# Design review: an antibody Fv against a PucR helix-turn-helix protein

The target was a PucR C-terminal helix-turn-helix domain-containing protein from Actinomycetes.

Target sequence: MIGPVIAASLGPGPVLRRGGNWAGWSGLPPDRLAGRLTECLRALPAPCSAGVGAQAADLSGMEESLLGAEAAALVSPAGVVARADRLGPARLLAALPAGVLRAQARVILGPLLAVDREGTLLETLAAVLDEGGASRAADRLGVHRNTVTTRLDRIRAAGFDVDDPATRLALHLACHVLR

Starting Fv, with heavy (HC) and light (LC) chains each numbered sequentially: VH: EVQLQQSGAELVKPGASVKLSCTASGFSITKYRMHWVKQRPEQGLEWIGRISTFVGKIKYDPKFQGKATITADTSSNTAYLQLSSLTSEDTAVYYCARNESLHYWGQGTTLTVSS VL: DIVLTQSQKFMSTSVGDRVSVTCKASQNVGSNLAWYQQKPGQSPKALIYSASYRNSGVPDRFTGSGSGTDFTLTISNVQSEDLAEYFCQQNYDSILTFGGGTKLEIK

Predicted complex (target, then binder):
């Protein structure tokens, strides 16, 4: 029931379905479009979020604007319209295609998950990557730093090294999407 | 500041079910283990179980298997404890707590099961 | 299940004294033991983790010691506000257990 309401509120432009979302475009400036979408969200029978892309100068800019709108919608709380041109850096991670990435993260971390029945090593890996060091990770986990160091040795034995700059970003991203 | 705000006192009849809540502020429950602990007068502290939404694991003490159901709603940053088939033995104060070593505790919810 | 035994249920002491609360585990738990303080009408407060490390904000007069099966919480220079029940807790096993508690009374 979301598509027709959005299309009517956005004006006469086309409406597309993208992933789990509905998308459309408008000739309105982003602030005016955000206002119209806020009204639309109030009219919906279920909680939804929406995103508004940056204003585009041509058709190639429209594609970028739509992708930005989709990313903004994914980070937006229900009933809120987010603007892509106002996203904070940390909210970009919430816009990632979590379902696909989560499946790949499980494959990537498979050797660790196979020996980590209680999830303790995965929790420790995530904490070290999030906090940037064993001491701050220990504080977050509520254990002594030596416990973290011992767990990092076990994580390394499973094939994962938090100190390897070639893979650190991918490991950190994998931990993020599993959340 | 880290806070765990628990739902208010409950008075319920035997045989009913109840769902207690623990809402976190100052941190995301997706990053920490969340625990439930039962305390009856004269009987000390009993660990019920824990949930880690990050790794998708829930663990119960076998004594509470079938009695307790731990869930979480990451969008509201809230952990839940549901207790079924209530008896007088379920009358207690229930705490939620955070971390492997239970560094932070909620204020407790008093549950009274009485006819 | 790992059983934690606090053999003294009650202890009485005076301000300025030194008191030791003991906890014995039914099997080796290494250093995976914590201590909690619960004052009347309050939630438990974490004192010691990993057998011997104080949580932030815990006074130096609280010290934890021991490993394996025998653990001790020592309170030196006892203060009137230390009136509380003290619990040990192990997190070696995936199922956490608590000791029965020791109530410290201060005359």
């Amino acid at each position: 029931m979301i598509g027709p309401v959005i299309a009517a509120s956005l004006g006469p432009g086309p409406v597309l379905r993208r992933g789990g979302n509905w998308a459309g475009w408008s000739g309105l400036p982003p602030d005016r479009l955000a206002g119209r979408l806020t009204e639309c969200l109030r009219a919906l029978p279920a909680p939804c979020s929406a995103g508004v892309g940056a204003q585009a100068a041509d058709l190639s800019g429209m594609e970028e604007s739509l992708l930005g709108a989709e990313a903004a919608a994914l980070v937006s709380p229900a009933g809120v319209v987010a603007r892509a041109d106002r996203l904070g850096p940390a909210r970009l991670l919430a816009a990632l295609p979590a379902g696909v990435l989560r499946a790949q993260a499980r494959v990537i971390l498979g050797p660790l998950l196979a020996v980590d029945r209680e999830g303790t090593l995965l929790e420790t890996l995530a904490a070290v990557l999030d906090e940037g060091g064993a001491s701050r990770a220990a504080d977050r986990l509520g254990v002594h730093r030596n416990t973290v160091t011992t767990r990092l040795d076990r994580i390394r034995a499973a094939g994962f090294d938090v100190d390897d700059p070639a893979t650190r970003l991918a490991l950190h991203l994998a931990c993020h999407v599993l959340r | 500041e880290v806070q765990l705000q628990q739902s208010g006192a409950e008075l319920v009849k035997p045989g009913a079910s109840v769902k207690l809540s623990c809402t976190a502020s100052g941190f995301s429950i997706t990053k920490y283990r969340m625990h439930w602990v039962k305390q009856r007068p004269e009987q000390g502290l009993e660990w019920i179980g824990r949930i880690s939404t990050f790794v998708g694991k829930i663990k119960y003490d076998p004594k509470f298997q079938g009695k307790a159901t731990i869930t979480a709603d990451t969008s509201s940053n809230t952990a839940y404890l549901q207790l079924s088939s209530l008896t007088s033995e379920d009358t207690a104060v229930y705490y939620c707590a955070r971390n492997e070593s239970l560094h932070y505790w909620g204020q407790g919810t008093t549950l009274t099961v009485s006819s | 299940d790992i059983v934690l035994t606090q053999s003294q249920k009650f202890m009485s002491t005076s301000v300025g004294d030194r008191v030791s609360v003991t906890c014995k585990a039914s099997q080796n738990v290494g250093s995976n033991l914590a201590w909690y303080q619960q004052k009347p009408g309050q939630s438990p407060k974490a004192l010691i983790y990993s057998a011997s490390y104080r949580n932030s904000g815990v006074p130096d007069r609280f010290t934890g010691s021991g490993s394996g099966t025998d653990f001790t919480l020592t309170i030196s220079n006892v203060q009137s506000e230390d009136l509380a029940e003290y619990f040990c807790q192990q997190n070696y096993d995936s199922i956490l257990t608590f000791g029965g508690g020791t109530k410290l009374e201060i005359k």

All structures and binding effects were computed rather than measured, and may be mistaken.

## 1. HC T53V

HC T53V, in CDR-H2, was computed to be about neutral. Neither threonine nor the similarly shaped valine made steady contact with the target, which probably explained the indifference. The starting design remained the running best.

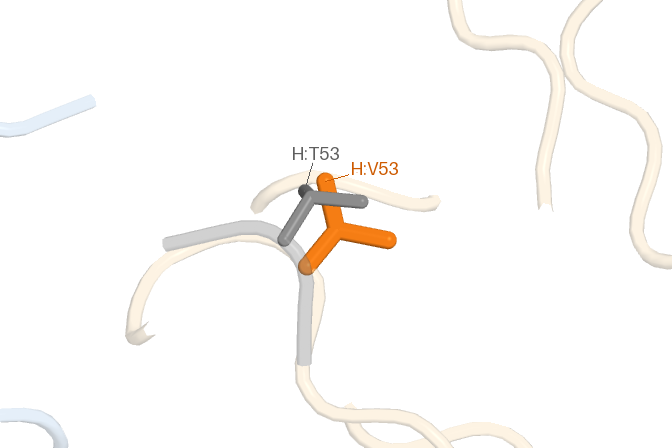
HC T53V, with the old side chain gray and the new one orange; target residues, blue in close-ups, were too distant to draw here. The close-ups each come from a single predicted structure, whose polar contacts are dashed; the description keeps to bonds found in a majority of the models.

## 2. HC F54W

The CDR-H2 substitution HC F54W was computed to be strongly unfavorable. The phenylalanine had nestled against target helix residues L122, E123, A126, C175 and L178, and the terminal R179. The mutant could not be placed reliably, suggesting that this largely nonpolar patch had too little room for an indole.

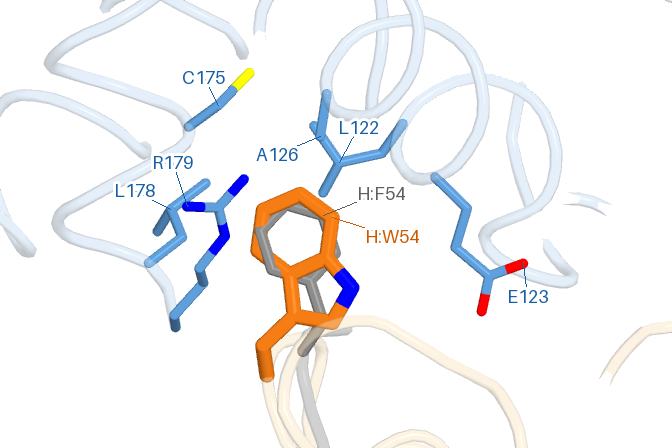
HC F54W laid onto the earlier pose, with target L122, E123, A126, C175, L178 and R179.

## 3. HC E100W

In CDR-H3, HC E100W was computed to be highly unfavorable. The glutamate had formed a salt bridge with target R151, shared a backbone hydrogen bond with target L141 and rested against target V143, despite lying near the like-charged target E123. No dependable binding geometry emerged for tryptophan. Lost charge pairing, added bulk or both may have been responsible.

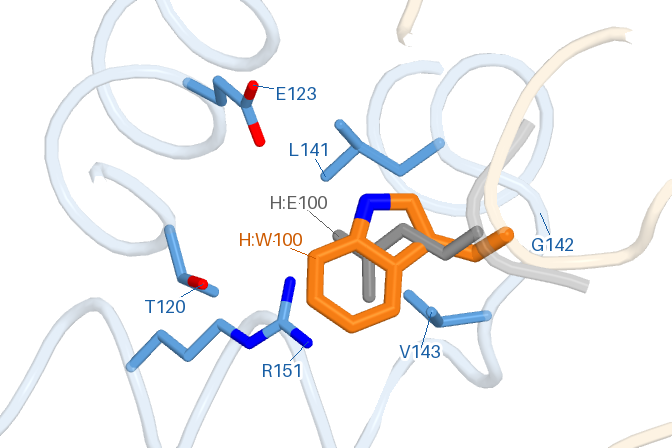
HC E100W laid onto the earlier pose, with target E123, L141, V143 and R151 among its neighbors.

## 4. HC R33Y and HC N99Y

Together, HC R33Y in CDR-H1 and HC N99Y in CDR-H3 were computed to be strongly unfavorable. The arginine had made a salt bridge with target E123 and a hydrogen bond with target T120. The asparagine had hydrogen-bonded to the target R140 backbone and lain against target L141. The mutant's placement was uncertain, but bulky, neutral rings were plausibly poor replacements for these polar groups.

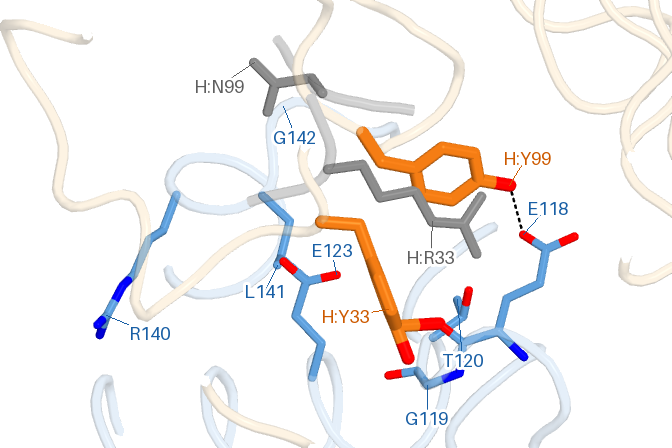
HC R33Y and HC N99Y, with target residues including T120, E123, R140 and L141.

## 5. HC R33K and HC N99M

The mutant carrying HC R33K and HC N99M was computed to be unfavorable, and its complex was poorly defined. Lysine kept the charge that suited target E123 but lacked arginine's broad hydrogen-bonding group. Methionine had no side-chain donor for the target R140 backbone. Either difference could have mattered.

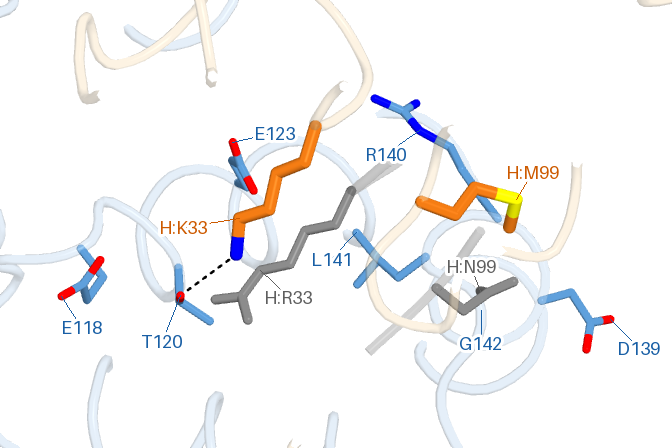
HC R33K and HC N99M near target T120, E123, R140 and L141.

## 6. HC T30Y, HC S52Y and HC F54V

Combining HC T30Y in CDR-H1 with HC S52Y and HC F54V in CDR-H2 was computed to be very unfavorable. The threonine had only grazed target R179, whereas the serine had hydrogen-bonded to target E123 and the phenylalanine had covered the patch around target L122 and L178. The tyrosines may have crowded the interface, or valine underfilled it, but there was no trustworthy pose to consult.

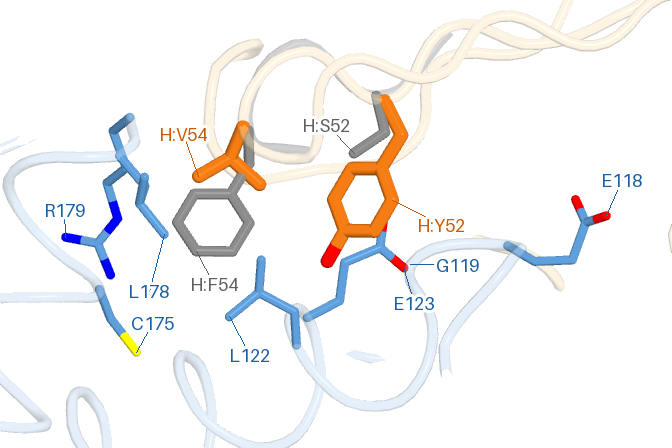
HC F54V and HC S52Y laid onto the earlier pose, near target L122, E123, C175 and L178.

## 7. HC K57S, HC N99T and LC Y53R

HC K57S, HC N99T and LC Y53R were jointly computed to be unfavorable. Each replaced a hydrogen-bonding residue: HC K57 in CDR-H2 had reached the target R117 backbone, HC N99 the target R140 backbone, and LC Y53 in CDR-L2 target H144. Disrupting these bonds was a plausible cost, although the mutant's own contacts could not be established.

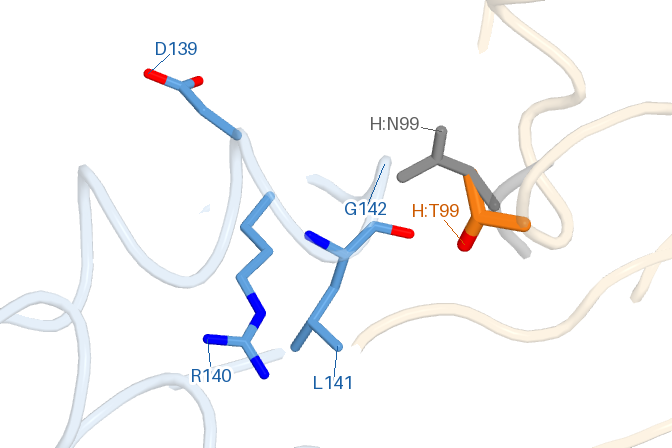
HC N99T laid onto the earlier pose, with target D139, R140, L141 and G142.

## 8. HC K57R, HC N99I and LC Y53T

At the same positions, HC K57R, HC N99I and LC Y53T were computed to be strongly unfavorable. Arginine preserved the charge, but isoleucine offered no side-chain hydrogen bond to target R140, and threonine lacked the ring that had leaned on target H144. The binding mode was unresolved, and no substitution could be blamed individually.

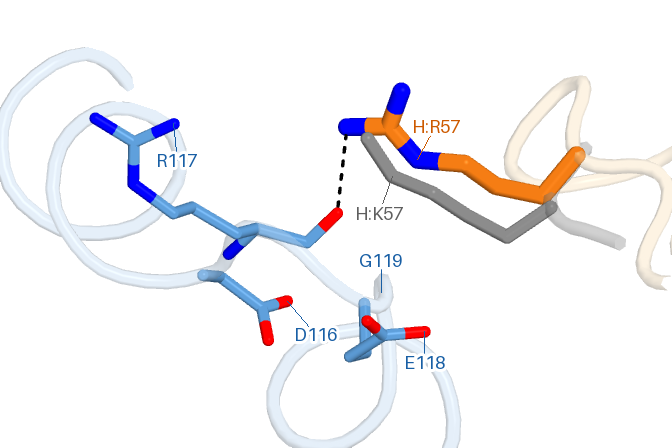
HC K57R beside target D116, R117, E118 and G119.

## 9. LC S50L

On its own, LC S50L in CDR-L2 was computed to be highly unfavorable. The serine had merely brushed target loop residues V143 and H144, so lost contacts did not explain so large an effect. The mutant had no reliable placement; perhaps leucine was too large for the space.

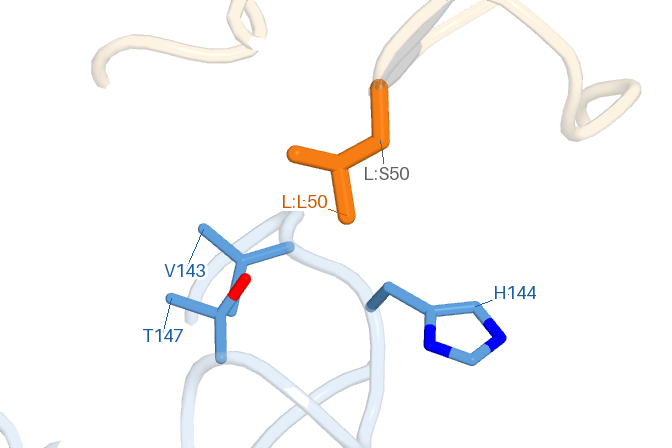
LC S50L laid onto the earlier pose, with target V143, H144 and T147.

## 10. HC S28D, HC F54L and HC V55A

Combining HC S28D in CDR-H1 with HC F54L and HC V55A in CDR-H2 was computed to be favorable, and this mutant became the running best. Where serine had made no steady contact, HC D28 formed a salt bridge with target R179. HC L54 still lay against target L122, E123, L178 and R179, but gave up target A126 and C175. HC A55 kept target G119 and lost target L122.

Hydrogen bonds also appeared from HC T30 to target R179 and from HC R33 to the target E118 backbone. The polar gains may have outweighed the reduced nonpolar contact, though no substitution was tested alone.

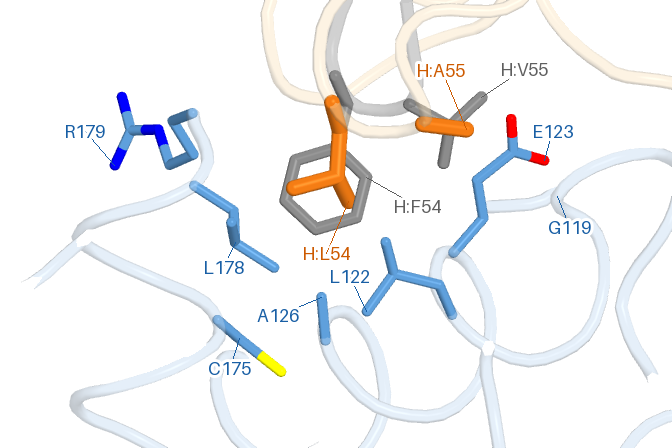
HC F54L and HC V55A, with target G119, L122, E123, A126, C175, L178 and R179.

## 11. HC K31I, HC R50L and HC L54Q

Against the new running best, HC K31I, HC R50L and HC L54Q were computed to be strongly unfavorable. HC K31 in CDR-H1 had rested against target R140 and R179 despite their shared charge, and HC R50 in CDR-H2 had formed a salt bridge with target E118. The complex became uncertain. Any relief of repulsion was perhaps outweighed by removing that bridge or putting a polar amide beside target L122 and L178.

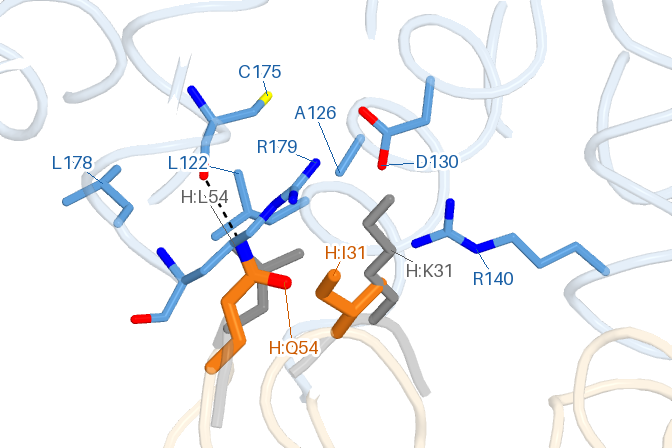
HC L54Q and HC K31I, with target residues including L122, R140, L178 and R179.

## 12. HC H103L

The CDR-H3 substitution HC H103L was computed to be favorable and joined the running best. Histidine had sat against target G142, which leucine only skimmed, and HC K57 lost its hydrogen bond to the target R117 backbone. These contacts did not explain the gain.

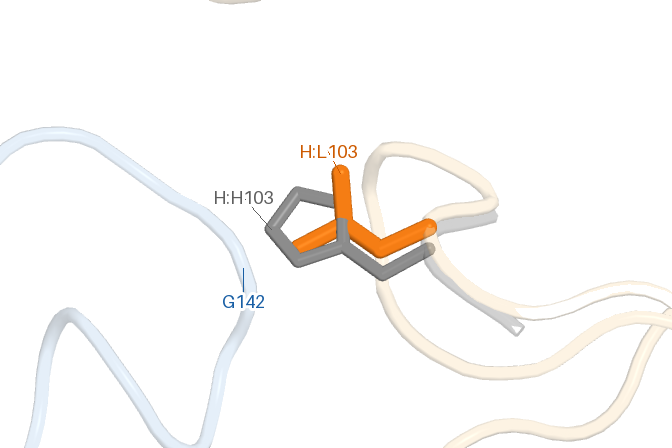
HC H103L beside target G142.

## 13. HC E100A and HC S101Q

The adjacent CDR-H3 substitutions HC E100A and HC S101Q were computed to be unfavorable. Alanine lost the salt bridge to target R151 and the backbone bond to target L141, making only glancing contact with target D139, R140 and G142. Serine had hydrogen-bonded to the target G142 backbone; glutamine instead bonded to the backbones of target D139 and V143.

HC K57 regained its bond to target R117, but HC R33 and HC N99 lost theirs to the target E118 and R140 backbones, and LC Y49 left target V143. The new interactions apparently did not repay these losses.

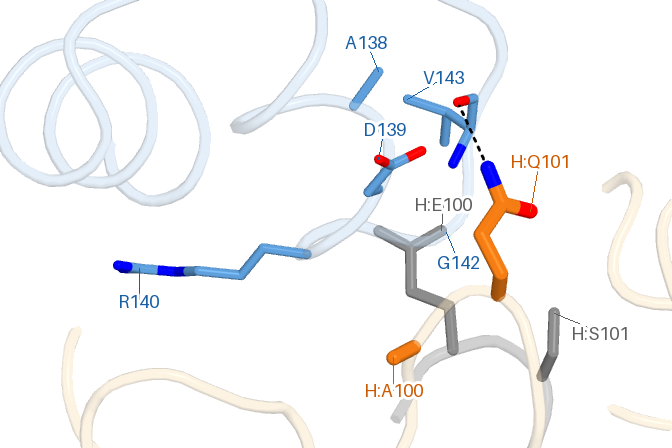
HC E100A and HC S101Q, with the old binder laid onto the new pose beside target A138, D139, R140, G142 and V143.

## 14. HC K31Q, HC K57E and HC E100W

A mutant with HC K31Q, HC K57E and HC E100W was computed to be very unfavorable and gave no credible pose. HC K31 had contacted target R140 and R179, while HC K57 had lightly met the target D116–G119 loop, whose acidic residues might repel a glutamate. HC E100W again removed the partner of target R151 and, judging from its earlier result alone, may have sufficed.

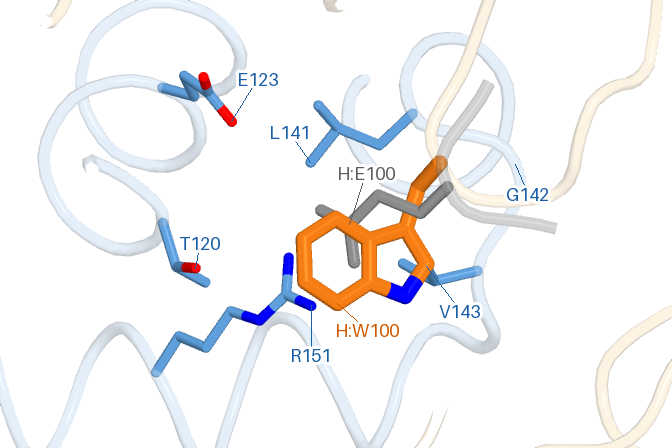
HC E100W near target E123, L141, V143 and R151.

## 15. HC R33N, HC R50G and LC Y53L

HC R33N, HC R50G and LC Y53L were together computed to be strongly unfavorable. They removed the arginines paired with target E123 and E118, and the tyrosine hydrogen-bonded to target H144. New contacts could not be assigned, but leaving the acidic patch without those positive charges was a likely contributor.

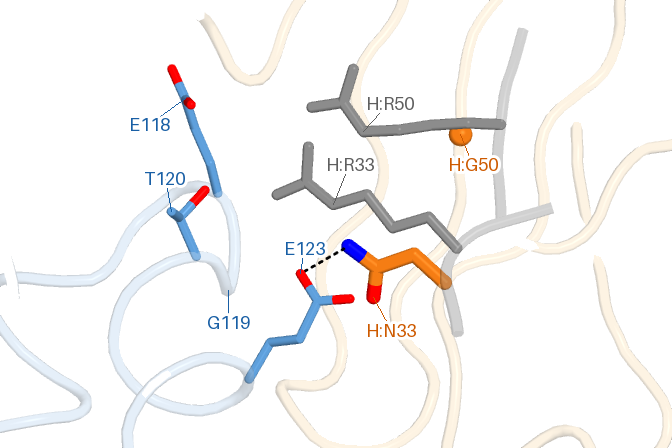
HC R33N and HC R50G, with target E118, G119, T120 and E123.

## 16. HC Y32D and HC S52I

Pairing HC Y32D in CDR-H1 with HC S52I in CDR-H2 was computed to be favorable, and both entered the running best. Aspartate gave up tyrosine's contact with target R140 and sat near the like-charged target E123. Isoleucine replaced serine's hydrogen bond to that glutamate with close packing.

Neither local change readily explained the gain, which may have come from adjustments nearby. HC K59 formed a salt bridge with target E118, HC K57 settled against the same residue, and HC R33 gained a backbone hydrogen bond to target E123. Meanwhile, target E118 lost its backbone bond with HC R33 and its contact with LC S94, and HC L54 no longer leaned on target E123.

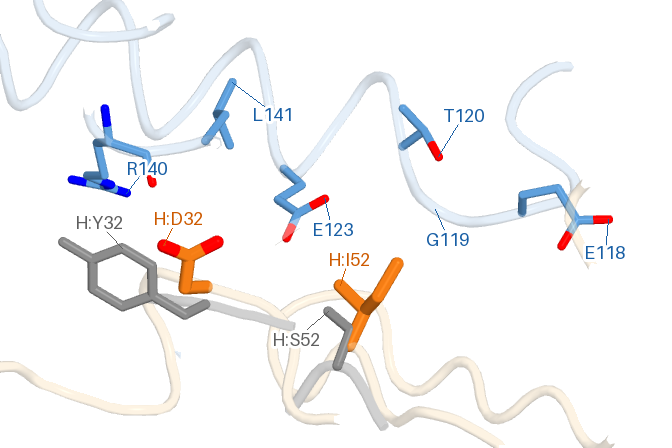
HC S52I and HC Y32D, with target E118, G119, T120, E123, R140 and L141.

## The resulting design and the target's preferences

The best design overall carried HC S28D, Y32D, S52I, F54L, V55A and H103L, with the LC unchanged. It was computed to be far more favorable than the start, with a confidently modelled interface.

Final sequence: VH: EVQLQQSGAELVKPGASVKLSCTASGFDITKDRMHWVKQRPEQGLEWIGRIITLAGKIKYDPKFQGKATITADTSSNTAYLQLSSLTSEDTAVYYCARNESLLYWGQGTTLTVSS VL: DIVLTQSQKFMSTSVGDRVSVTCKASQNVGSNLAWYQQKPGQSPKALIYSASYRNSGVPDRFTGSGSGTDFTLTISNVQSEDLAEYFCQQNYDSILTFGGGTKLEIK

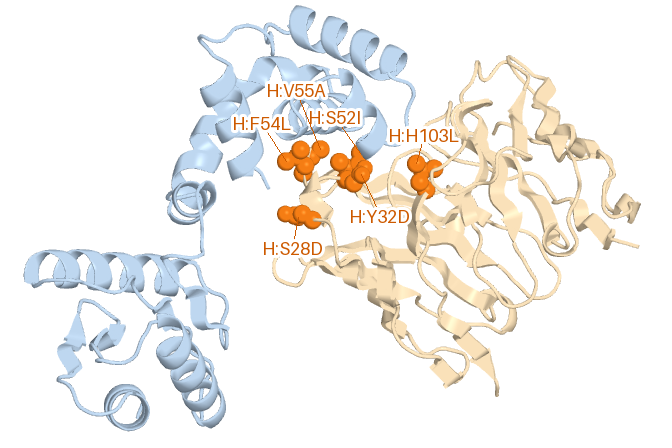
The whole final complex, with the target pale blue, the binder pale orange and side chains that differ from the start as orange spheres.

The predictions favored complementary charges: HC R33 for target E123, HC R50 and HC K59 for target E118, HC E100 for target R151, and HC D28 for target R179. They also favored keeping the hydrogen bonds from HC N99 and HC S101 to the target R140 and G142 backbones, and from LC Y53 to target H144. The patch around target L122 and L178 accepted leucine or phenylalanine at HC 54. Most of these preferences were inferred from combined substitutions; only leucine at HC 103 was computed to be favorable in isolation.

The predictions argued most directly against tryptophan at HC 54 or HC 100 and leucine at LC 50. Every mutant that replaced HC R33, HC R50, HC N99 or LC Y53 was also computed to be unfavorable, always alongside other changes. On balance, they favored preserving that charged and hydrogen-bonding core, keeping LC 50 small and HC 54 nonpolar but no larger than phenylalanine.